# What a nanobody needs on the helical face of a DUF1257 domain-containing protein

The residue I'd look at first here is a lysine: a positive charge on the rim of an otherwise greasy helical patch. The target is a DUF1257 domain-containing protein from *Microcystis aeruginosa*, and the binder is a nanobody, which makes contact mostly through its three variable loops, CDR1 to CDR3. The structures and the binding outcomes below are all computational predictions, and nothing was measured. Whether any of these designs really binds is unknown.

Target: MQNKRGGGGHFSVLRTKITDPEILVKSLQDLGIIVKREANVRGSNGQRVRVDIVAVLEGDYDLGWIRNTDGSFDLIVDILGVAKKHSQTELINSINAKYAVNKTLKEIKERGLN
Starting nanobody: QVQLQESGGGLVQAGGSLRLSCAASGYTSGIDAMGWYRQAPGKEREFVAAINRRGNTDYADSVKGRFTISRDNAKNTVYLQMNSLKPEDTAVYYCAAIVNSVILPIYWGQGTQVTVSS

That lysine is the target's Lys84, and in the starting model the binder's Asp58 formed a salt bridge with it. Beside it lie the target's Ile79, Leu80, Val82 and Ala83, with His86 further along and Leu14 on a neighbouring strand.

## CDR3 beside Leu14, and the CDR2 edge

Round 1 made N100F on the starting design. In terms of binding the target, the substitution presumably made the binder superior to the start. Residue 100 sits in CDR3, where Asn100 had packed against the target's Leu14 alone. Phe100 covered Ser12, Val13 and Leu14, and a large aromatic ring probably suits that greasy strand better than a small polar amide. N100F was carried forward.

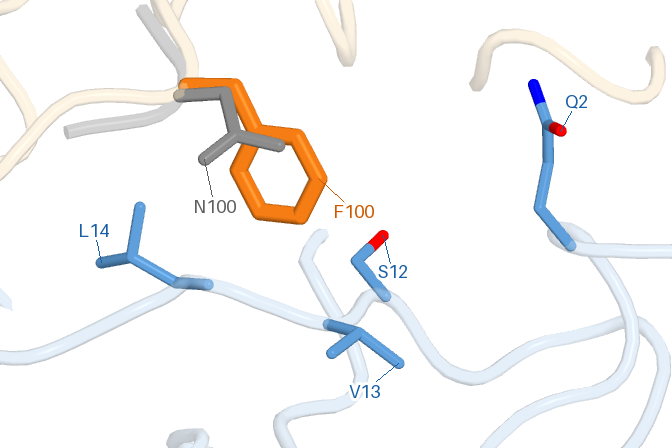
Close-up of N100F with the target's Gln2, Ser12, Val13 and Leu14; the old side chain is gray, the new one orange and the target's residues blue. In every panel, a dashed line is a polar contact in that particular model; the description keeps to bonds found in a majority of the models.

Round 2 combined R54P + I98E on the running best. With both in place, affinity for the target would probably decrease, and by a large margin. Arg54 in CDR2 had packed against the target's Gly9, and Ile98 in CDR3 against Ile79, Val82 and Ala83. The model gave no trustworthy placement for either new residue. A negative charge facing three hydrophobic residues is a likely problem, but the pair can't be separated. Neither was kept.

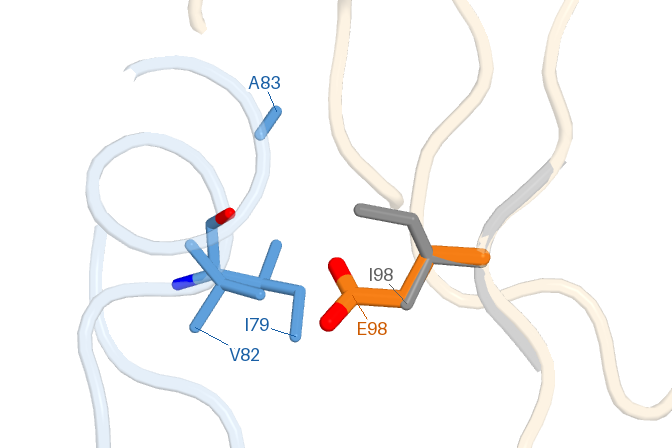
Close-up of I98E, laid onto the earlier design's pose, with the target's Ile79, Val82 and Ala83.

Round 3 tried T57I on the running best. Following it, the binder was predicted to bind the target more weakly. Residue 57 is in CDR2, at the margin of the interface, and both the threonine and the isoleucine only grazed the target's Leu80. The contacts don't explain the drop. Thr57 stayed.

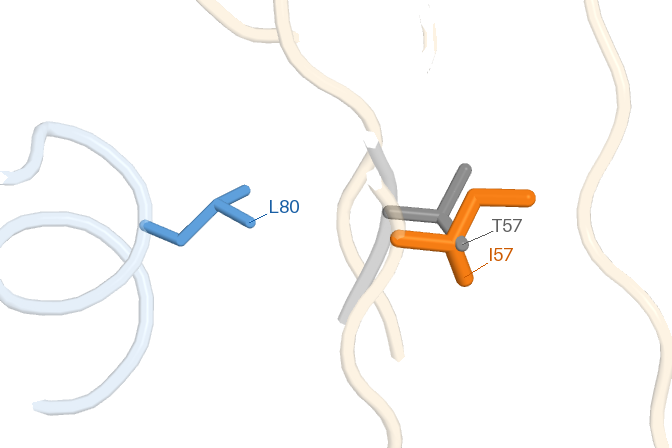
Close-up of T57I with the target's Leu80.

Round 4 tried S101D on the running best. In terms of binding the target, it presumably made the binder inferior to the running best. Ser101, next to Phe100 in CDR3, had lightly touched the target's Leu14; Asp101 had no lasting contact. Elsewhere, Ile98 lost Val82 and Arg54 lost Gly9, although Phe100 picked up Thr16. A charged group probably gains little beside a leucine. Ser101 stayed.

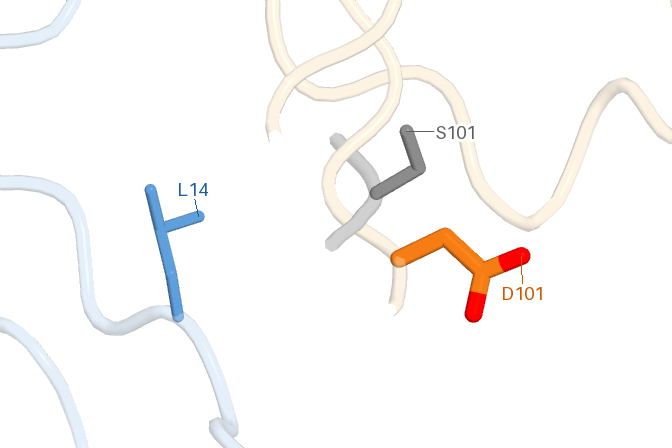
Close-up of S101D with the target's Leu14.

Round 5 combined T57L + S101V on the running best. Affinity would probably decrease here, again by a large margin. The threonine had skimmed the target's Leu80 and the serine its Leu14, but neither replacement could be placed reliably. The contacts can't say which of the two did the harm, or why. Both were dropped.

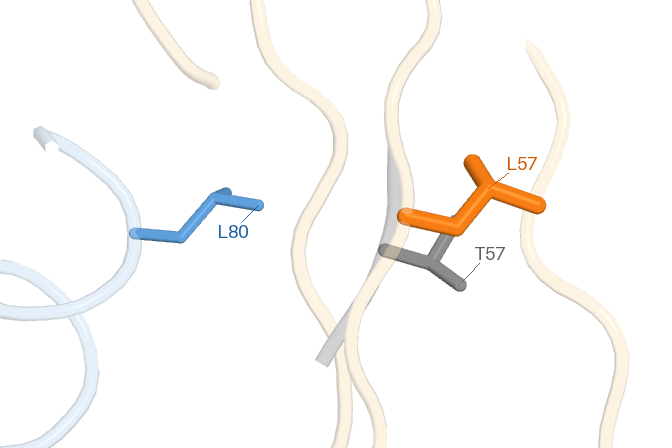
Close-up of T57L with the target's Leu80.

## CDR3 along the helix, from Val82 to Asn93

Round 6 made L104M on the running best. Following it, the binder was predicted to bind the target more strongly. Residue 104 is in CDR3, where Leu104 had packed against the target's Thr89 and Ile92. Met104 held both and added Val82, plausibly because its longer, flexible side chain reaches further across a hydrophobic surface. Binder Tyr37 lost its hydrogen bond to His86 in this model. L104M was carried forward.

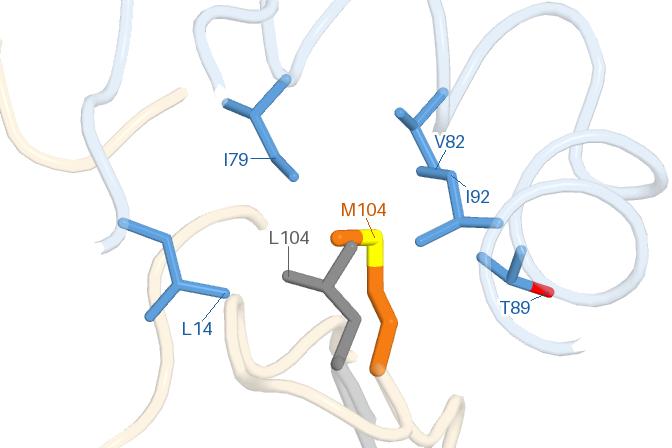
Close-up of L104M with the target's Leu14, Ile79, Val82, Thr89 and Ile92.

Round 7 combined N56K + F100K on the running best. In terms of binding the target, the pair presumably made the binder inferior to the running best. In CDR2, Lys56 kept Asn56's packing on the target's His10 and gained Gly9, plus a hydrogen bond to the backbone of Gly8. In CDR3, Phe100 had by now covered Ser12, Val13, Leu14, Leu75, Val77 and Ile79; Lys100 kept only Leu14 and a hydrogen bond to the backbone of Val13. Losing that broad hydrophobic contact probably outweighed the new polar ones, though the two weren't tested apart. Neither was kept.

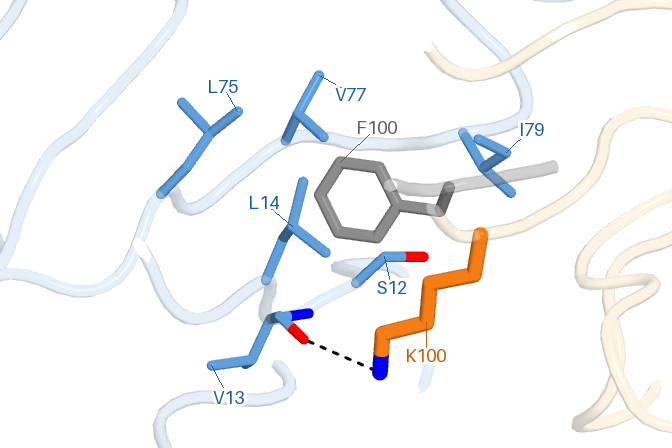
Close-up of F100K with the target's Ser12, Val13, Leu14, Leu75, Val77 and Ile79.

Round 8 tried I103F on the running best. Affinity for the target would probably stay put. Ile103, in CDR3, had made a hydrogen bond to the target's Asn93 through its own backbone. With phenylalanine that bond was gone, leaving light touches on Thr89 and Asn93. The extra aromatic bulk may have made up for the lost bond. With no gain predicted, Ile103 stayed.

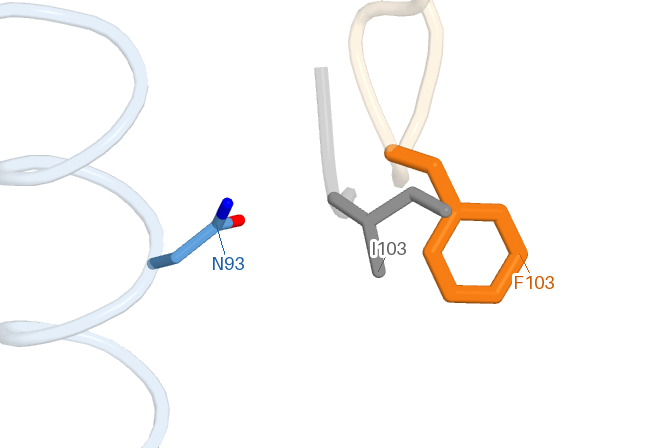
Close-up of I103F with the target's Asn93.

## Ile79, seen from CDR1, CDR2 and CDR3

Round 9 combined D32E + N52D on the running best. Following the pair, the binder was predicted to bind the target more strongly. In CDR1, Asp32 had only brushed the target's Ile79, while Glu32 packed against Ile79 and Leu14, as its longer side chain might allow. In CDR2, Asn52 had packed against Leu80, and Asp52 added Ile79. Met104 also gained Ile79 and a backbone hydrogen bond to Asn93, while Phe100 lost Ser12 and Val13. The gain belongs to the pair, since neither was tried alone. Both were carried forward.

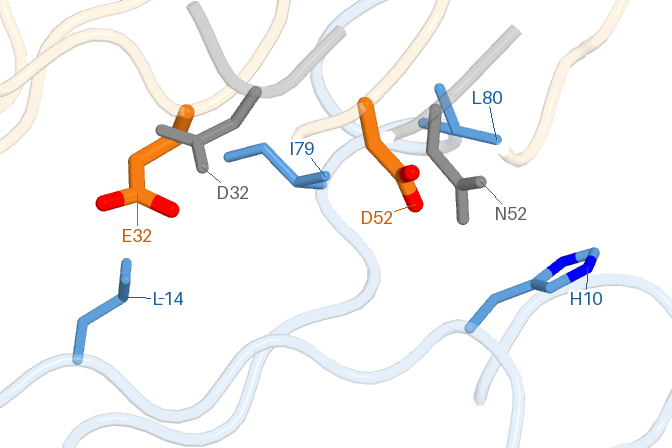
Close-up of N52D and D32E with the target's His10, Leu14, Ile79 and Leu80.

Round 10 tried I98S on the running best. In terms of binding the target, it presumably made the binder far inferior to the running best. Ile98 had been packing against the target's Val82 and Ala83, and the model found no dependable position for Ser98. A small polar side chain probably can't replace isoleucine's hydrophobic contact there. Ile98 stayed.

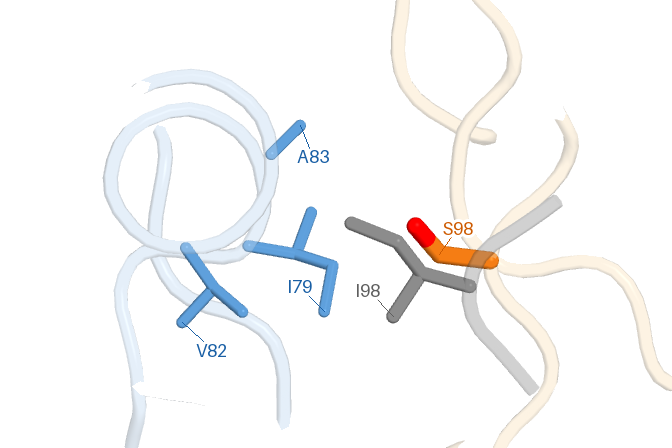
Close-up of I98S with the target's Ile79, Val82 and Ala83.

Round 11 tried I98V on the running best. Affinity would probably decrease, and by a large margin. Val98 still packed against the target's Ala83 but lost Val82, even as Tyr37 regained its hydrogen bond to His86. Valine is also hydrophobic but one carbon smaller, so size seems to matter here as well as polarity. Ile98 stayed.

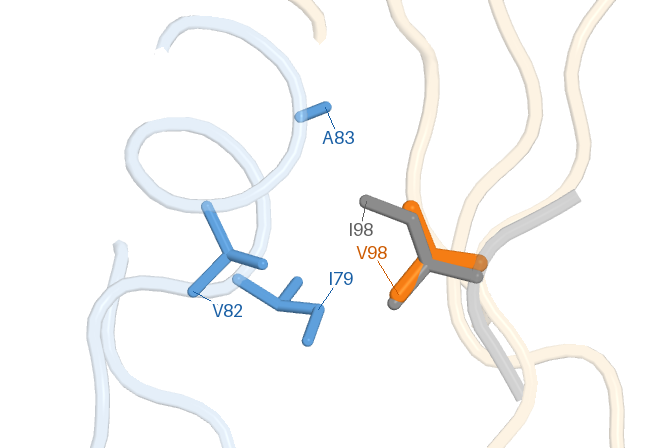
Close-up of I98V with the target's Ile79, Val82 and Ala83.

## Asn93 and the rim around the patch

Round 12 made P105T on the running best. Following it, the binder was predicted to bind the target more strongly. Pro105, in CDR3, had lightly touched the target's Asn93, and Thr105 had no lasting contact of its own. The visible gains were elsewhere: Tyr37 hydrogen-bonded to His86 and Ile98 packed against Ile79, while Asp52 lost Ile79. How residue 105 brought this about isn't clear from the contacts. P105T was carried forward.

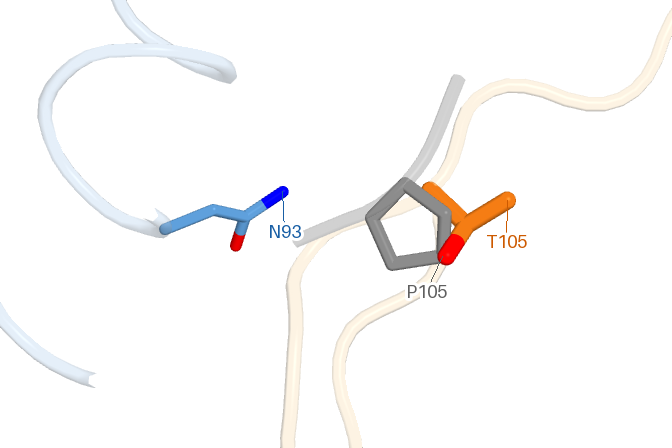
Close-up of P105T with the target's Asn93.

Round 13 tried F100Y on the running best. In terms of binding the target, it presumably left the binder on par with the running best. Phe100 had packed against the target's Leu14 and Thr16. Tyr100 kept Leu14, swapped Thr16 for Arg15 and hydrogen-bonded to Arg15's backbone, while Val102 lost its backbone hydrogen bond to Asn96. Those changes may roughly cancel. Phe100 stayed.

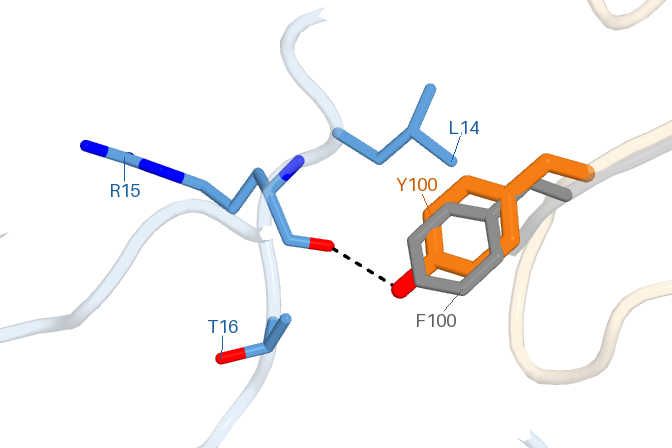
Close-up of F100Y with the target's Leu14, Arg15 and Thr16.

Round 14 tried D58L on the running best. Affinity would probably stay put. Asp58, in CDR2, had held the salt bridge to the target's Lys84. Leu58 gave that up but still packed against Lys84 and added Leu80, so hydrophobic contact may have compensated for the lost charge pairing. Asp58 stayed.

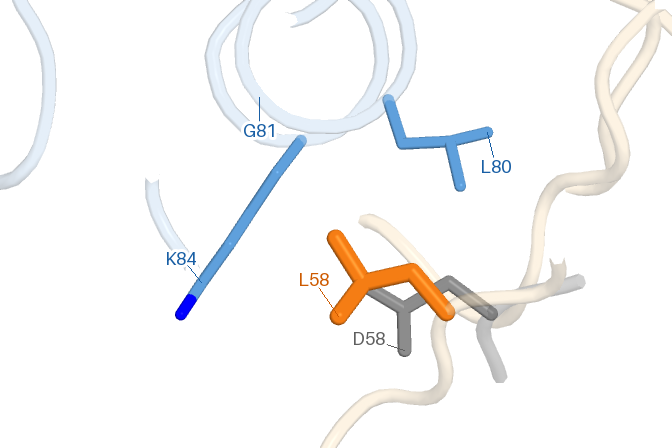
Close-up of D58L with the target's Leu80, Gly81 and Lys84.

Round 15 tried I106L on the running best. Following it, the binder was predicted to bind the target as strongly as before. Residue 106, late in CDR3, packed against the target's His86 either way, which fits two side chains of equal size and similar character. Ile106 stayed.

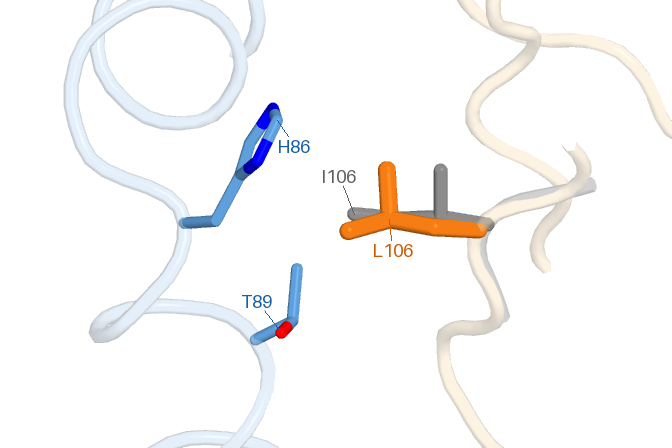
Close-up of I106L with the target's His86 and Thr89.

Round 16 combined R54S + I103V on the running best. In terms of binding the target, the pair presumably left the binder on par with the running best. Arg54 had only grazed the target's Phe11, and Ser54 had no lasting contact. Ile103 had packed against Asn93, which Val103 merely touched. Little contact was at stake at either position, which may be why little changed. Neither was kept.

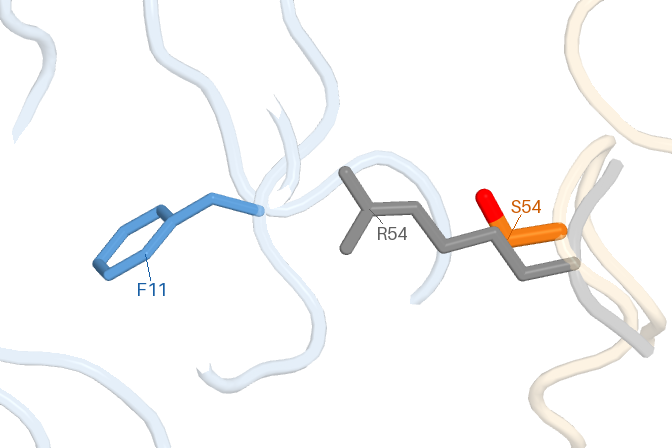
Close-up of R54S with the target's Phe11.

Round 17 tried N56P on the running best. Affinity would probably stay put. Asn56 and Pro56 both packed against the target's His10, and Asp52 regained Ile79 without a predicted benefit. The unchanged His10 contact fits the flat result. Asn56 stayed.

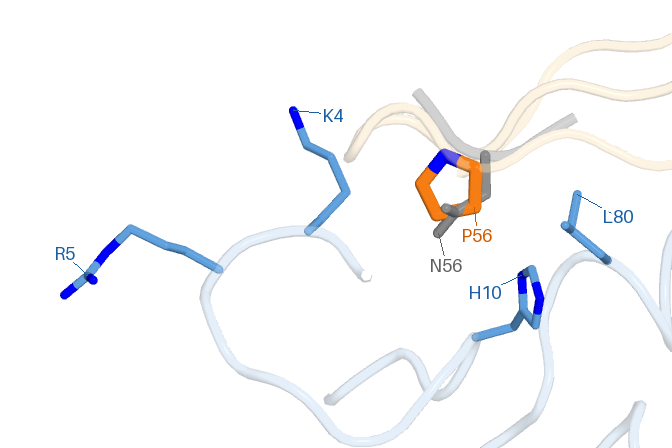
Close-up of N56P with the target's Lys4, Arg5, His10 and Leu80.

The overall best was therefore the design from round 12, carrying D32E, N52D, N100F, L104M and P105T. It was predicted to bind far more strongly than the start.

Final nanobody: QVQLQESGGGLVQAGGSLRLSCAASGYTSGIEAMGWYRQAPGKEREFVAAIDRRGNTDYADSVKGRFTISRDNAKNTVYLQMNSLKPEDTAVYYCAAIVFSVIMTIYWGQGTQVTVSS

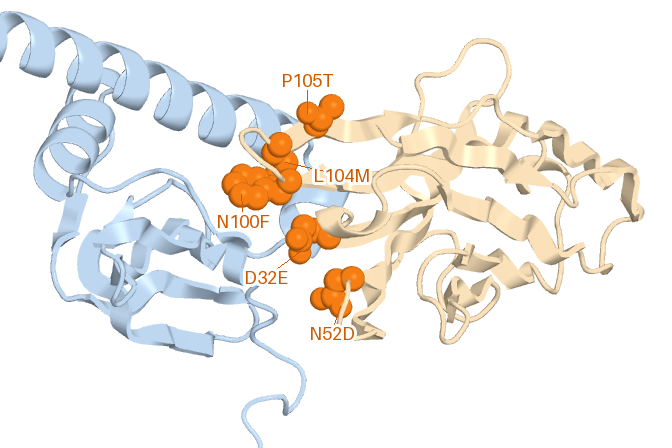
The whole final complex, with the target in pale blue, the binder in pale orange and the side chains that differ from the start as orange spheres.

## What this target wants from a binder

The predictions favor a hydrophobic CDR3 core. Position 98 was the strictest: keep isoleucine against the target's Val82 and Ala83, since valine and serine were each predicted to cost a lot, and glutamate fell badly in a pair. Position 100 wants an aromatic side chain over Leu14; phenylalanine and tyrosine looked equivalent, while lysine appeared only in a weaker pair. At 104, methionine was favored over leucine along Val82, Thr89 and Ile92.

Glu32 and Asp52 were favored together, around Ile79, Leu14 and Leu80, but their separate shares are unknown. Thr105 was favored over proline for reasons the contacts don't show.

At the margins, keep Thr57 and avoid a negative charge at 101. Greasier residues at those two positions did badly together, and isoleucine at 57 did worse even alone. Positions 56, 58, 103 and 106 each tolerated at least one swap, so the salt bridge to Lys84 looks replaceable by hydrophobic contact. Position 54 tolerated serine, tested only alongside I103V. Binder residues Tyr37, Phe47 and Trp108 also line the modelled interface near Ala83, Lys84 and His86, but they were never varied, so their importance remains open.